# Editing a nanobody against the WSC domain of ARB_07870

The target is the WSC domain of the *Arthroderma benhamiae* protein ARB_07870: DYTFDGCYTDTPESRALTSAAFVKENMTIAACSSLCKGYQFFGLEYGTECYCGDTRSNSSMQAPKSECNQPCGGDSSETCGAGYRIAIYKDD

The starting nanobody (VHH) is: QLQLVESGGGLVQAGGSMRLSCAASRNVYFYWVGWHRQAPGKQRELVAKIFAQTTEYADSVKGRFTISRDNTKNTVYLQMNSLKVEDTAVYYCAAQELHSPDIYWGQGTQVTVSS

The two are predicted to dock like this:
């Protein structure tokens, strides 16, 4: 099971999660969880981006949860990060 | 400051193959990096692009062209098979951050497919 870990800063040069990445116009939290099965973390960014990793980079700084409030491309009732903000989930 | 240098273009007979290379001046794994082409008198069009493990292709090249990368060399490739005269164009490498309108362009390389 994955639980919300927080909202973090993120850039192409300094990614929080670096093991894998996927972009889908219809991205959802559940879809990203499935794509990242087996990784310690997954994260949603900009509504359509999904990142996976086993560590979270020290270069990413925690941000207020309200900055990760962009609707998911595949389910507007959920949020999937925002521009340069990754909503990270951790495997328990 | 990101610089892109294309190579590999030239003359090829229809039905042949050619591989284009786009060398980037730094790591572009988390950029959309793609190939665009422009035939004389036509608008530039996206051919293929890659971001991490995700690839996208124009319908006109699906099944014939493959985009790939070598991250140790910061290089993106376009393998073009079953080439047609209609593929004749200048091919440009482009890179774009996911959230930026700014596009970095290479100088272009000519591909000419003769019948």
């Amino acid at each position: 099971d994955y639980t919300f870990d927080g909202c973090y800063t993120d850039t192409p040069e300094s990614r929080a999660l670096t093991s894998a990445a996927f972009v889908k116009e219809n991205m959802t939290i559940a879809a990203c969880s499935s794509l990242c099965k087996g990784y310690q973390f997954f994260g949603l960014e900009y509504g359509t981006e999904c990142y996976c990793g086993d560590t979270r980079s020290n270069s990413s700084m925690q941000a207020p949860k309200s900055e990760c409030n962009q609707p998911c491309g595949g389910d507007s009732s959920e949020t999937c990060g925002a521009g340069y903000r990754i909503a990270i989930y951790k495997d328990d | 400051q990101l610089q892109l240098v294309e190579s590999g273009g030239g003359l090829v007979q229809a039905g042949g193959s050619m591989r284009l290379s786009c060398a980037a001046s730094r790591n572009v794994y988390f950029y959309w990096v793609g190939w665009h082409r422009q035939a004389p008198g036509k608008q530039r069009e996206l051919v293929a692009k890659i971001f991490a493990q995700t690839t996208e292709y124009a319908d006109s090249v699906k099944g014939r062209f493959t985009i790939s990368r070598d991250n140790t060399k910061n290089t993106v490739y376009l393998q073009m098979n079953s080439l047609k005269v209609e593929d004749t164009a200048v091919y440009y490498c482009a890179a774009q951050e996911l959230h930026s309108p700014d596009i970095y362009w290479g100088q272009g390389t000519q591909v000419t497919v003769s019948s």

The site combines target strand residues Ala20, Ala21, Val23 and Tyr51, a largely hydrophobic patch, with a more polar region around Glu45, Tyr46, Glu49 and Tyr84. A target loop adds Pro12, Glu13 and Arg15. Initially, the binder's CDR1 spans that loop and the patch, CDR2 lies against the patch, and CDR3 reaches the polar region.

Structures and outcomes alike are computed here, with no assay behind them. Numbering is sequential along each chain, not an antibody scheme. Each mutant is compared with the parent sequence, meaning the best design up to that point.

## Q53N + H99R

Q53N + H99R gives a predicted gain and becomes the parent sequence. In CDR2, Asn53 keeps the glutamine's contacts with target Ala20 and Ala21, adding packing against Phe22 and a backbone-to-backbone hydrogen bond with Ala21. In CDR3, His99 hydrogen-bonds to target Glu49, whereas Arg99 forms salt bridges with both Glu45 and Glu49, although it sits near the positive Arg15.

The new interactions seem to outweigh the lost ones, including binder Arg26's salt bridge to target Glu13. This mutant cannot divide the credit between its edits.

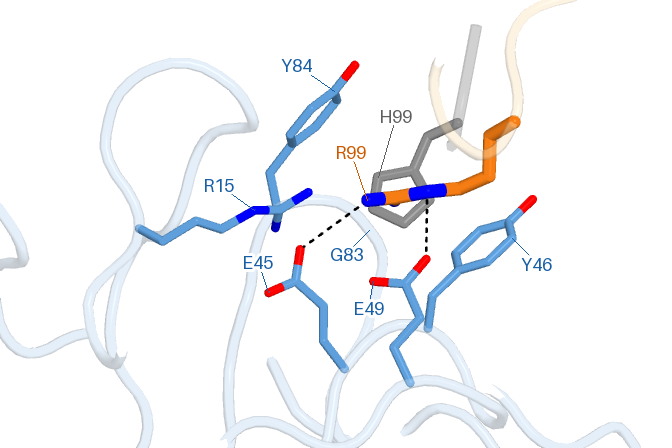
H99R near target Arg15, Glu45, Tyr46 and Glu49, with the old side chain gray, the new one orange and target residues blue. Dashes in these pictures mark polar contacts in a single prediction; the text counts only contacts that most of the models share.

## L98P

L98P ranks worse. Leu98 in CDR3 rests against target Glu49, and proline trades that contact for a backbone hydrogen bond to target Tyr84. Even the return of binder Arg26's salt bridge does not compensate. The cost may come from lost leucine packing or from proline constraining the loop.

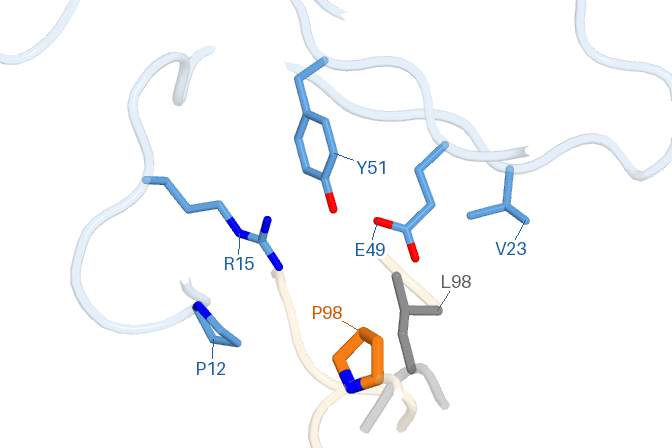
L98P with target Pro12, Arg15, Val23, Glu49 and Tyr51.

## F30S + N53M

F30S + N53M brings a large predicted loss. The binder can no longer be placed reliably, so its new contacts are unknown. In the parent sequence, Phe30 in CDR1 nestles among target Arg15, Thr18, Ala21 and Tyr51, a space serine is too small to fill. Methionine also lacks Asn53's hydrogen-bonding amide, so either edit could be responsible.

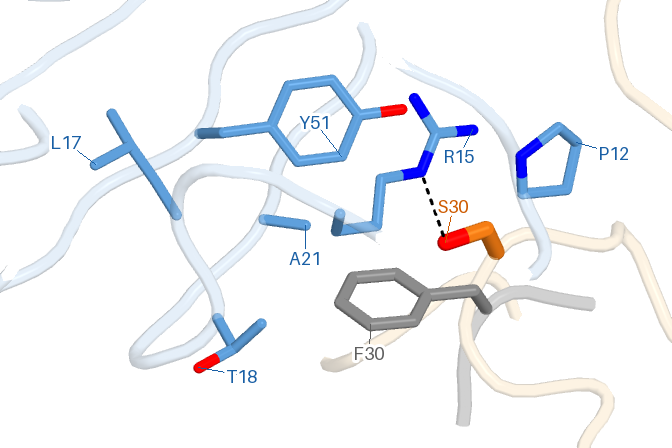
F30S among target Arg15, Thr18, Ala21 and Tyr51.

## F51L + R99M

With F51L + R99M, predicted affinity decreases sharply, and the pose is uncertain. Leucine removes the CDR2 aromatic ring that touches target Val23. Methionine preserves much of Arg99's length but has no charge to pair with target Glu45 and Glu49. Both changes plausibly contribute.

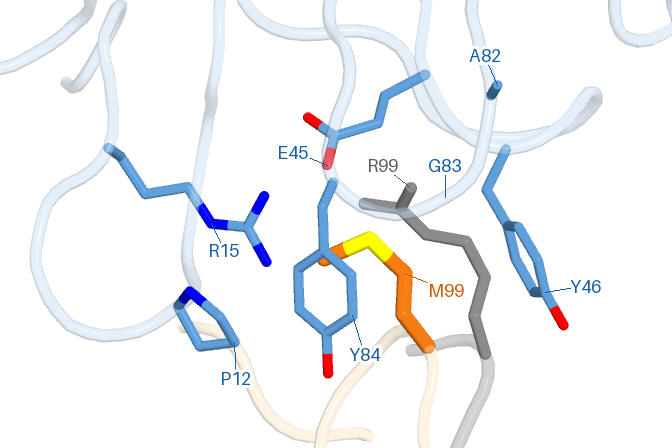
R99M with target Arg15, Glu45, Tyr46 and Tyr84, the old binder overlaid on the new pose.

## A52I + N53F

A52I + N53F is expected to hurt badly, and it yields no dependable binding geometry. Binder Ala52 and Asn53 sit directly against the target strand at Ala21. Two bulky hydrophobic side chains may crowd this close approach while also removing an amide that can bond to the strand.

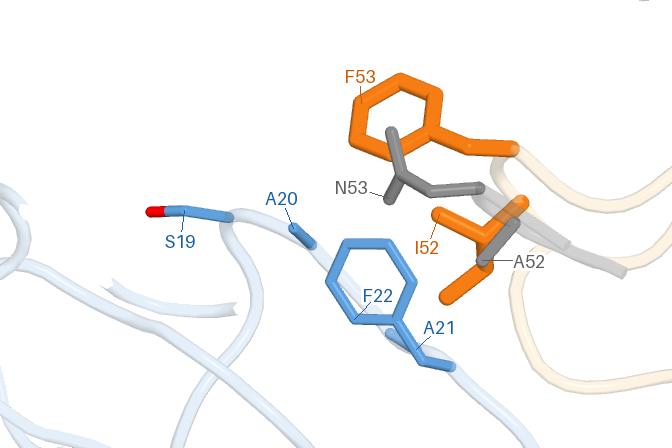
A52I and N53F beside target Ser19, Ala20, Ala21 and Phe22.

## F51W + A52W + N53I

The modelled interface deteriorates severely with F51W + A52W + N53I. The original CDR2 residues cover target Ala20 through Val23, but the mutant's placement is too doubtful to interpret. Two tryptophans and a branched isoleucine may simply be too much bulk to lie along this strand.

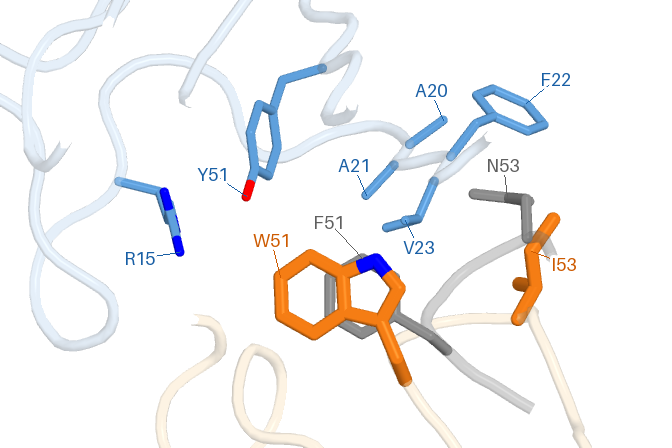
F51W and N53I with target Ala20, Ala21, Phe22, Val23 and Tyr51.

## A52G + Q96K + E97Q

A52G + Q96K + E97Q ranks better, and all three edits carry forward. In CDR3, Glu97 only grazes target Pro12, while Gln97 hydrogen-bonds to target Glu13. Gly52 retains just a trace of alanine's contact with target Ala21, and binder position 96 has no consistent partner before or after. Elsewhere, binder Tyr29 gains a hydrogen bond to the target's Ala21 backbone, and binder Phe51 meets target Tyr51.

A less negative CDR3 may suit this glutamate-bearing site, and glycine may let CDR2 settle differently, but neither effect is isolated.

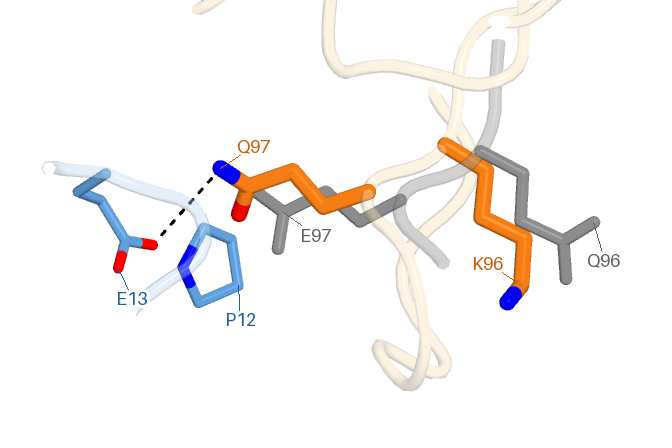
E97Q and Q96K with target Pro12 and Glu13.

## T55P

T55P produces a predicted loss. Neither residue at this CDR2 position makes lasting contact with the target, yet binder Asn53 loses a hydrogen bond to target Ala21, and binder Gln97 loses its bond to target Glu13. The effect is probably indirect, with proline restricting the backbone that positions its neighbours.

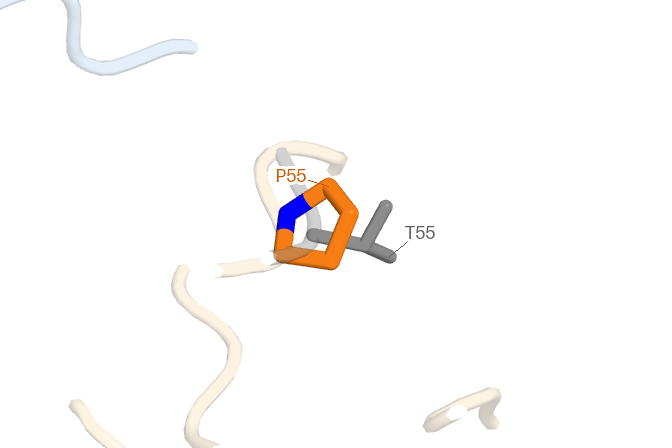
T55P, with no target residue near enough to draw.

## Y29M + T54E + R99A

Y29M + T54E + R99A ranks far worse, leaving no trustworthy pose. Each CDR has a contact residue replaced: Tyr29 touches target Ala20 and Ala21, Thr54 hydrogen-bonds to the target's Val23 backbone, and Arg99 pairs with target Glu45 and Glu49. Alanine cannot make those salt bridges, though the other edits may matter too.

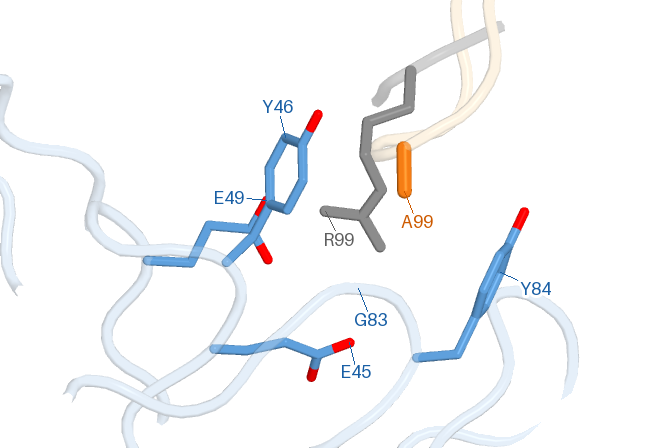
R99A with target Glu45, Tyr46, Glu49 and Tyr84.

## Y29F + F30Q + F51M

A large predicted loss follows Y29F + F30Q + F51M, and the binder's orientation is unresolved. Binder position 29, beside target Ala20, loses its hydroxyl. Binder positions 30 and 51 lose the rings that both contact target Ala21 and Tyr51. Polar glutamine and flexible methionine may cover that patch poorly, but the edits cannot be separated here.

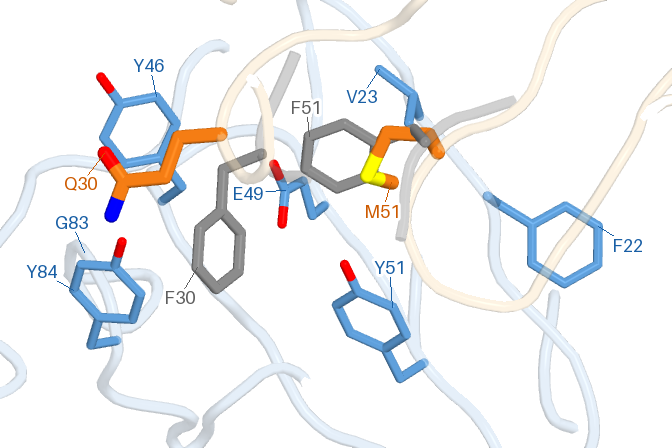
F30Q and F51M with target Phe22, Val23, Glu49 and Tyr51, the old binder overlaid on the new pose.

## R99H

Predicted affinity decreases with the reversion R99H. His99 touches target Tyr46 and Tyr84 and hydrogen-bonds to Glu49 and Tyr84, but both of arginine's salt bridges disappear. As a single edit, this directly supports arginine here. Its long, positive side chain probably matches the two target glutamates better than a shorter, mostly neutral histidine.

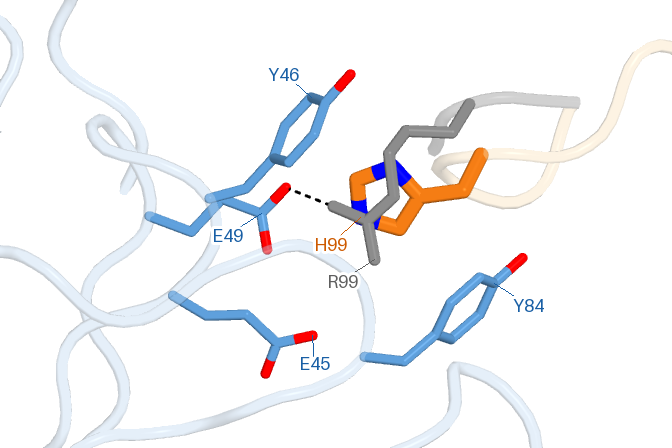
R99H beside target Glu45, Tyr46, Glu49 and Tyr84.

## G52M + Q97Y + R99L

G52M + Q97Y + R99L is expected to hurt greatly. No reliable complex emerges, so only the old contacts offer clues. Leucine removes the charge facing target Glu45 and Glu49, methionine adds bulk near target Ala21, and tyrosine replaces the amide bonded to target Glu13.

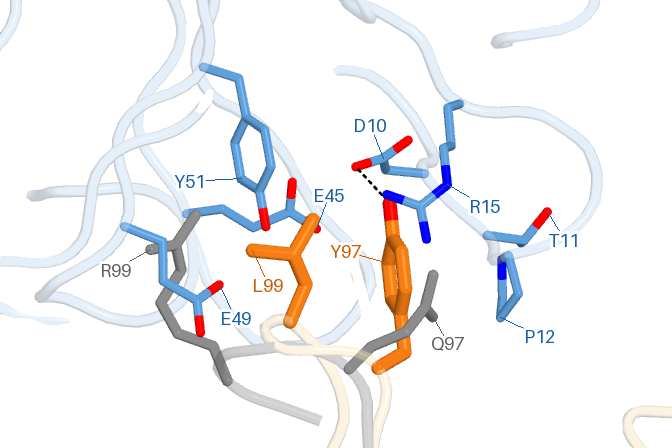
R99L and Q97Y with target Pro12, Arg15, Glu45 and Glu49, the old binder overlaid on the new pose.

## Y29S + N53F

With Y29S + N53F, the modelled interface deteriorates. Ser29 gives up tyrosine's contacts with target Ala20 and Ala21. Phe53 lies against target Ala20 and Phe22 and keeps the backbone-to-backbone bond with Ala21, but loses asparagine's additional hydrogen bond there. Binder Phe51 also leaves target Tyr51 and picks up Phe22. A ring can evidently fit at binder position 53, but the new packing apparently does not repay the combined losses.

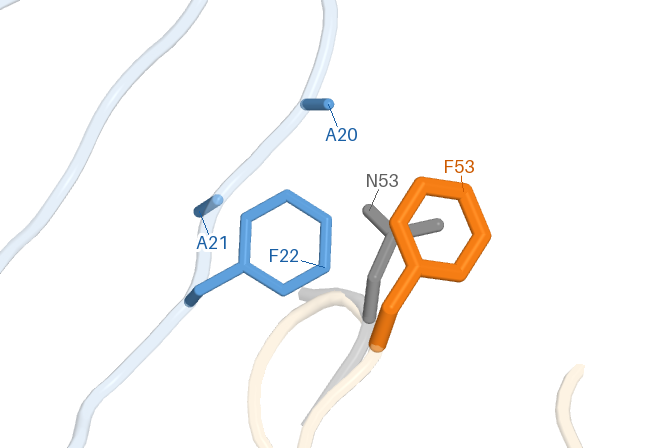
N53F against target Ala20, Ala21 and Phe22.

## Y29F

On its own, Y29F gives a large predicted gain and joins the parent sequence. The CDR1 ring still rests on target Ala20, while its hydrogen bond to the Ala21 backbone disappears. Binder Asn53 gains packing with target Ala20, and binder Gln97 loses its bond to target Glu13.

These contacts do not readily explain so large a gain. Perhaps the ring is what counts, and the hydroxyl is awkward to accommodate. The result also points to F30Q, F51M or both as the trouble in Y29F + F30Q + F51M.

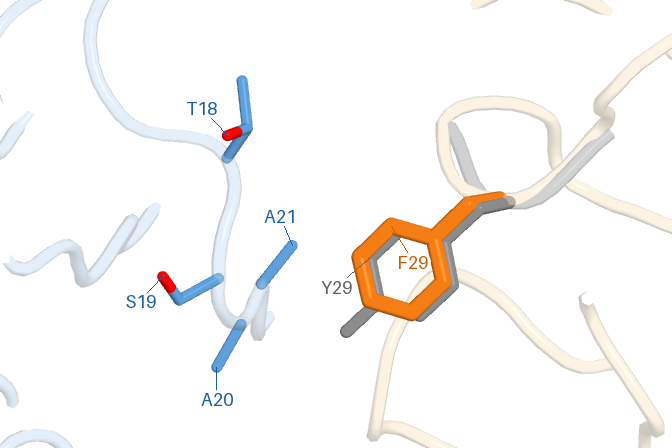
Y29F beside target Thr18, Ser19, Ala20 and Ala21.

## F29M + T54A + Q97Y

Predicted affinity falls steeply with F29M + T54A + Q97Y, and the binding mode becomes uncertain. The binder loses its ring against target Ala20 and the threonine that bonds to the target's Val23 backbone. It also gains a bulky tyrosine where Gln97 only brushes target Pro12 and Glu13. Any of these could contribute.

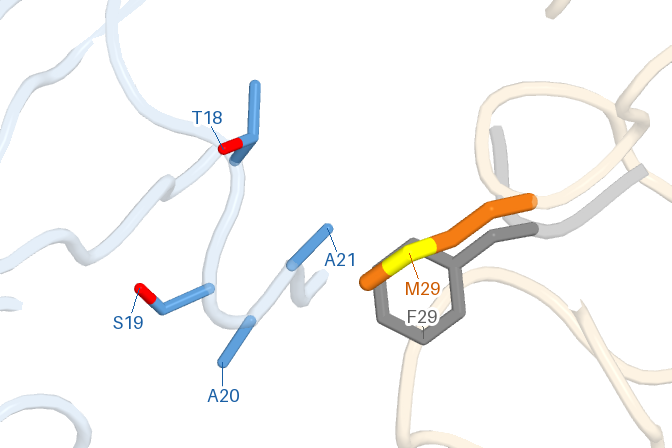
F29M with target Thr18, Ser19, Ala20 and Ala21.

## N53K + Q97N

N53K + Q97N ranks much worse. Lys53 preserves the packing with target Ala20 and Phe22 and the backbone pairing with Ala21, but not the additional hydrogen bond. Asn97 settles against target Pro12, while target Ala21 loses contact with binder Phe51 and gains it with binder Phe29. The missing Asn53 bond is a plausible cost, though these modest shifts only partly explain the drop.

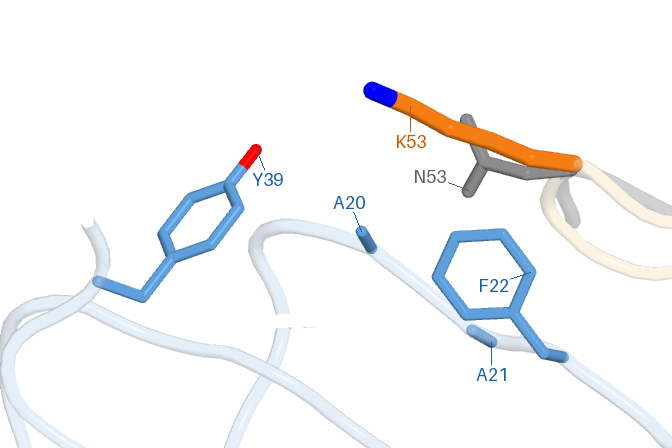
N53K with target Ala20, Ala21, Phe22 and Tyr39.

## N53Q + Q97R + R99H

N53Q + Q97R + R99H results in a large predicted loss. Gln53 keeps the same kinds of contact as asparagine, and Arg97 adds a salt bridge to target Glu13. His99, however, replaces the salt bridges to target Glu45 and Glu49 with a hydrogen bond to Glu49. Since R99H alone also ranks worse, it probably explains part of the loss, and a salt bridge elsewhere does not rescue the combination.

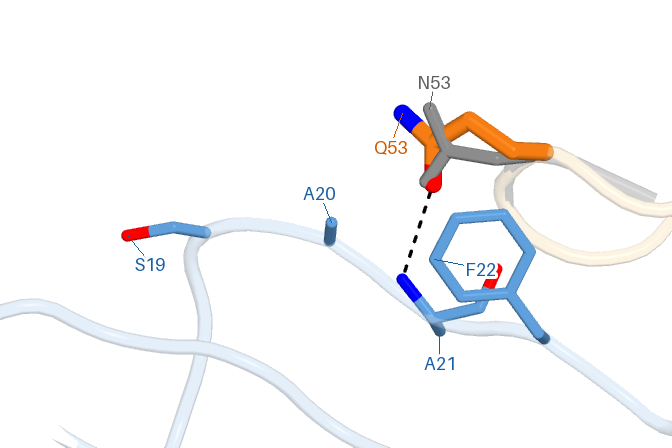
N53Q beside target Ser19, Ala20, Ala21 and Phe22.

## The resulting design

The best design carries Y29F + A52G + Q53N + Q96K + E97Q + H99R. It ranks far better than the starting nanobody, and its interface is predicted with confidence.

Its sequence is: QLQLVESGGGLVQAGGSMRLSCAASRNVFFYWVGWHRQAPGKQRELVAKIFGNTTEYADSVKGRFTISRDNTKNTVYLQMNSLKVEDTAVYYCAAKQLRSPDIYWGQGTQVTVSS

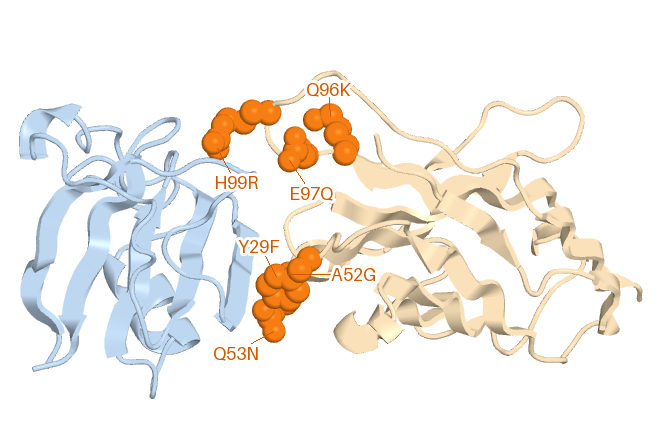
The whole final complex, with the target pale blue, the binder pale orange and side chains that differ from the start as orange spheres.

## What this target wants from a binder

The predictions favor aromatic cover over the hydrophobic patch: binder Phe29 on target Ala20, Phe30 among target Arg15, Thr18, Ala21 and Tyr51, and Phe51 across target Ala21, Val23 and Tyr51. Phenylalanine over tyrosine at binder position 29 is the clearest preference, while support for the other two rings comes from combined edits. Binder Trp32 also contacts target Val23 but is untested.

Along the target's Ala21 to Val23 backbone, they favor compact CDR2 residues, with Gly52 beside the hydrogen-bonding Asn53 and Thr54, although none is tested alone. In CDR3, they favor Arg99 bridging target Glu45 and Glu49, with Leu98 packed alongside. Binder Lys96 and Gln97 belong to a favorable combination but make little or no direct contact in the final model.

The changes to avoid, by these predictions, are proline at binder position 55 or 98, piling bulk into positions 51 to 53, stripping the aromatic rings, and removing the positive charge at position 99.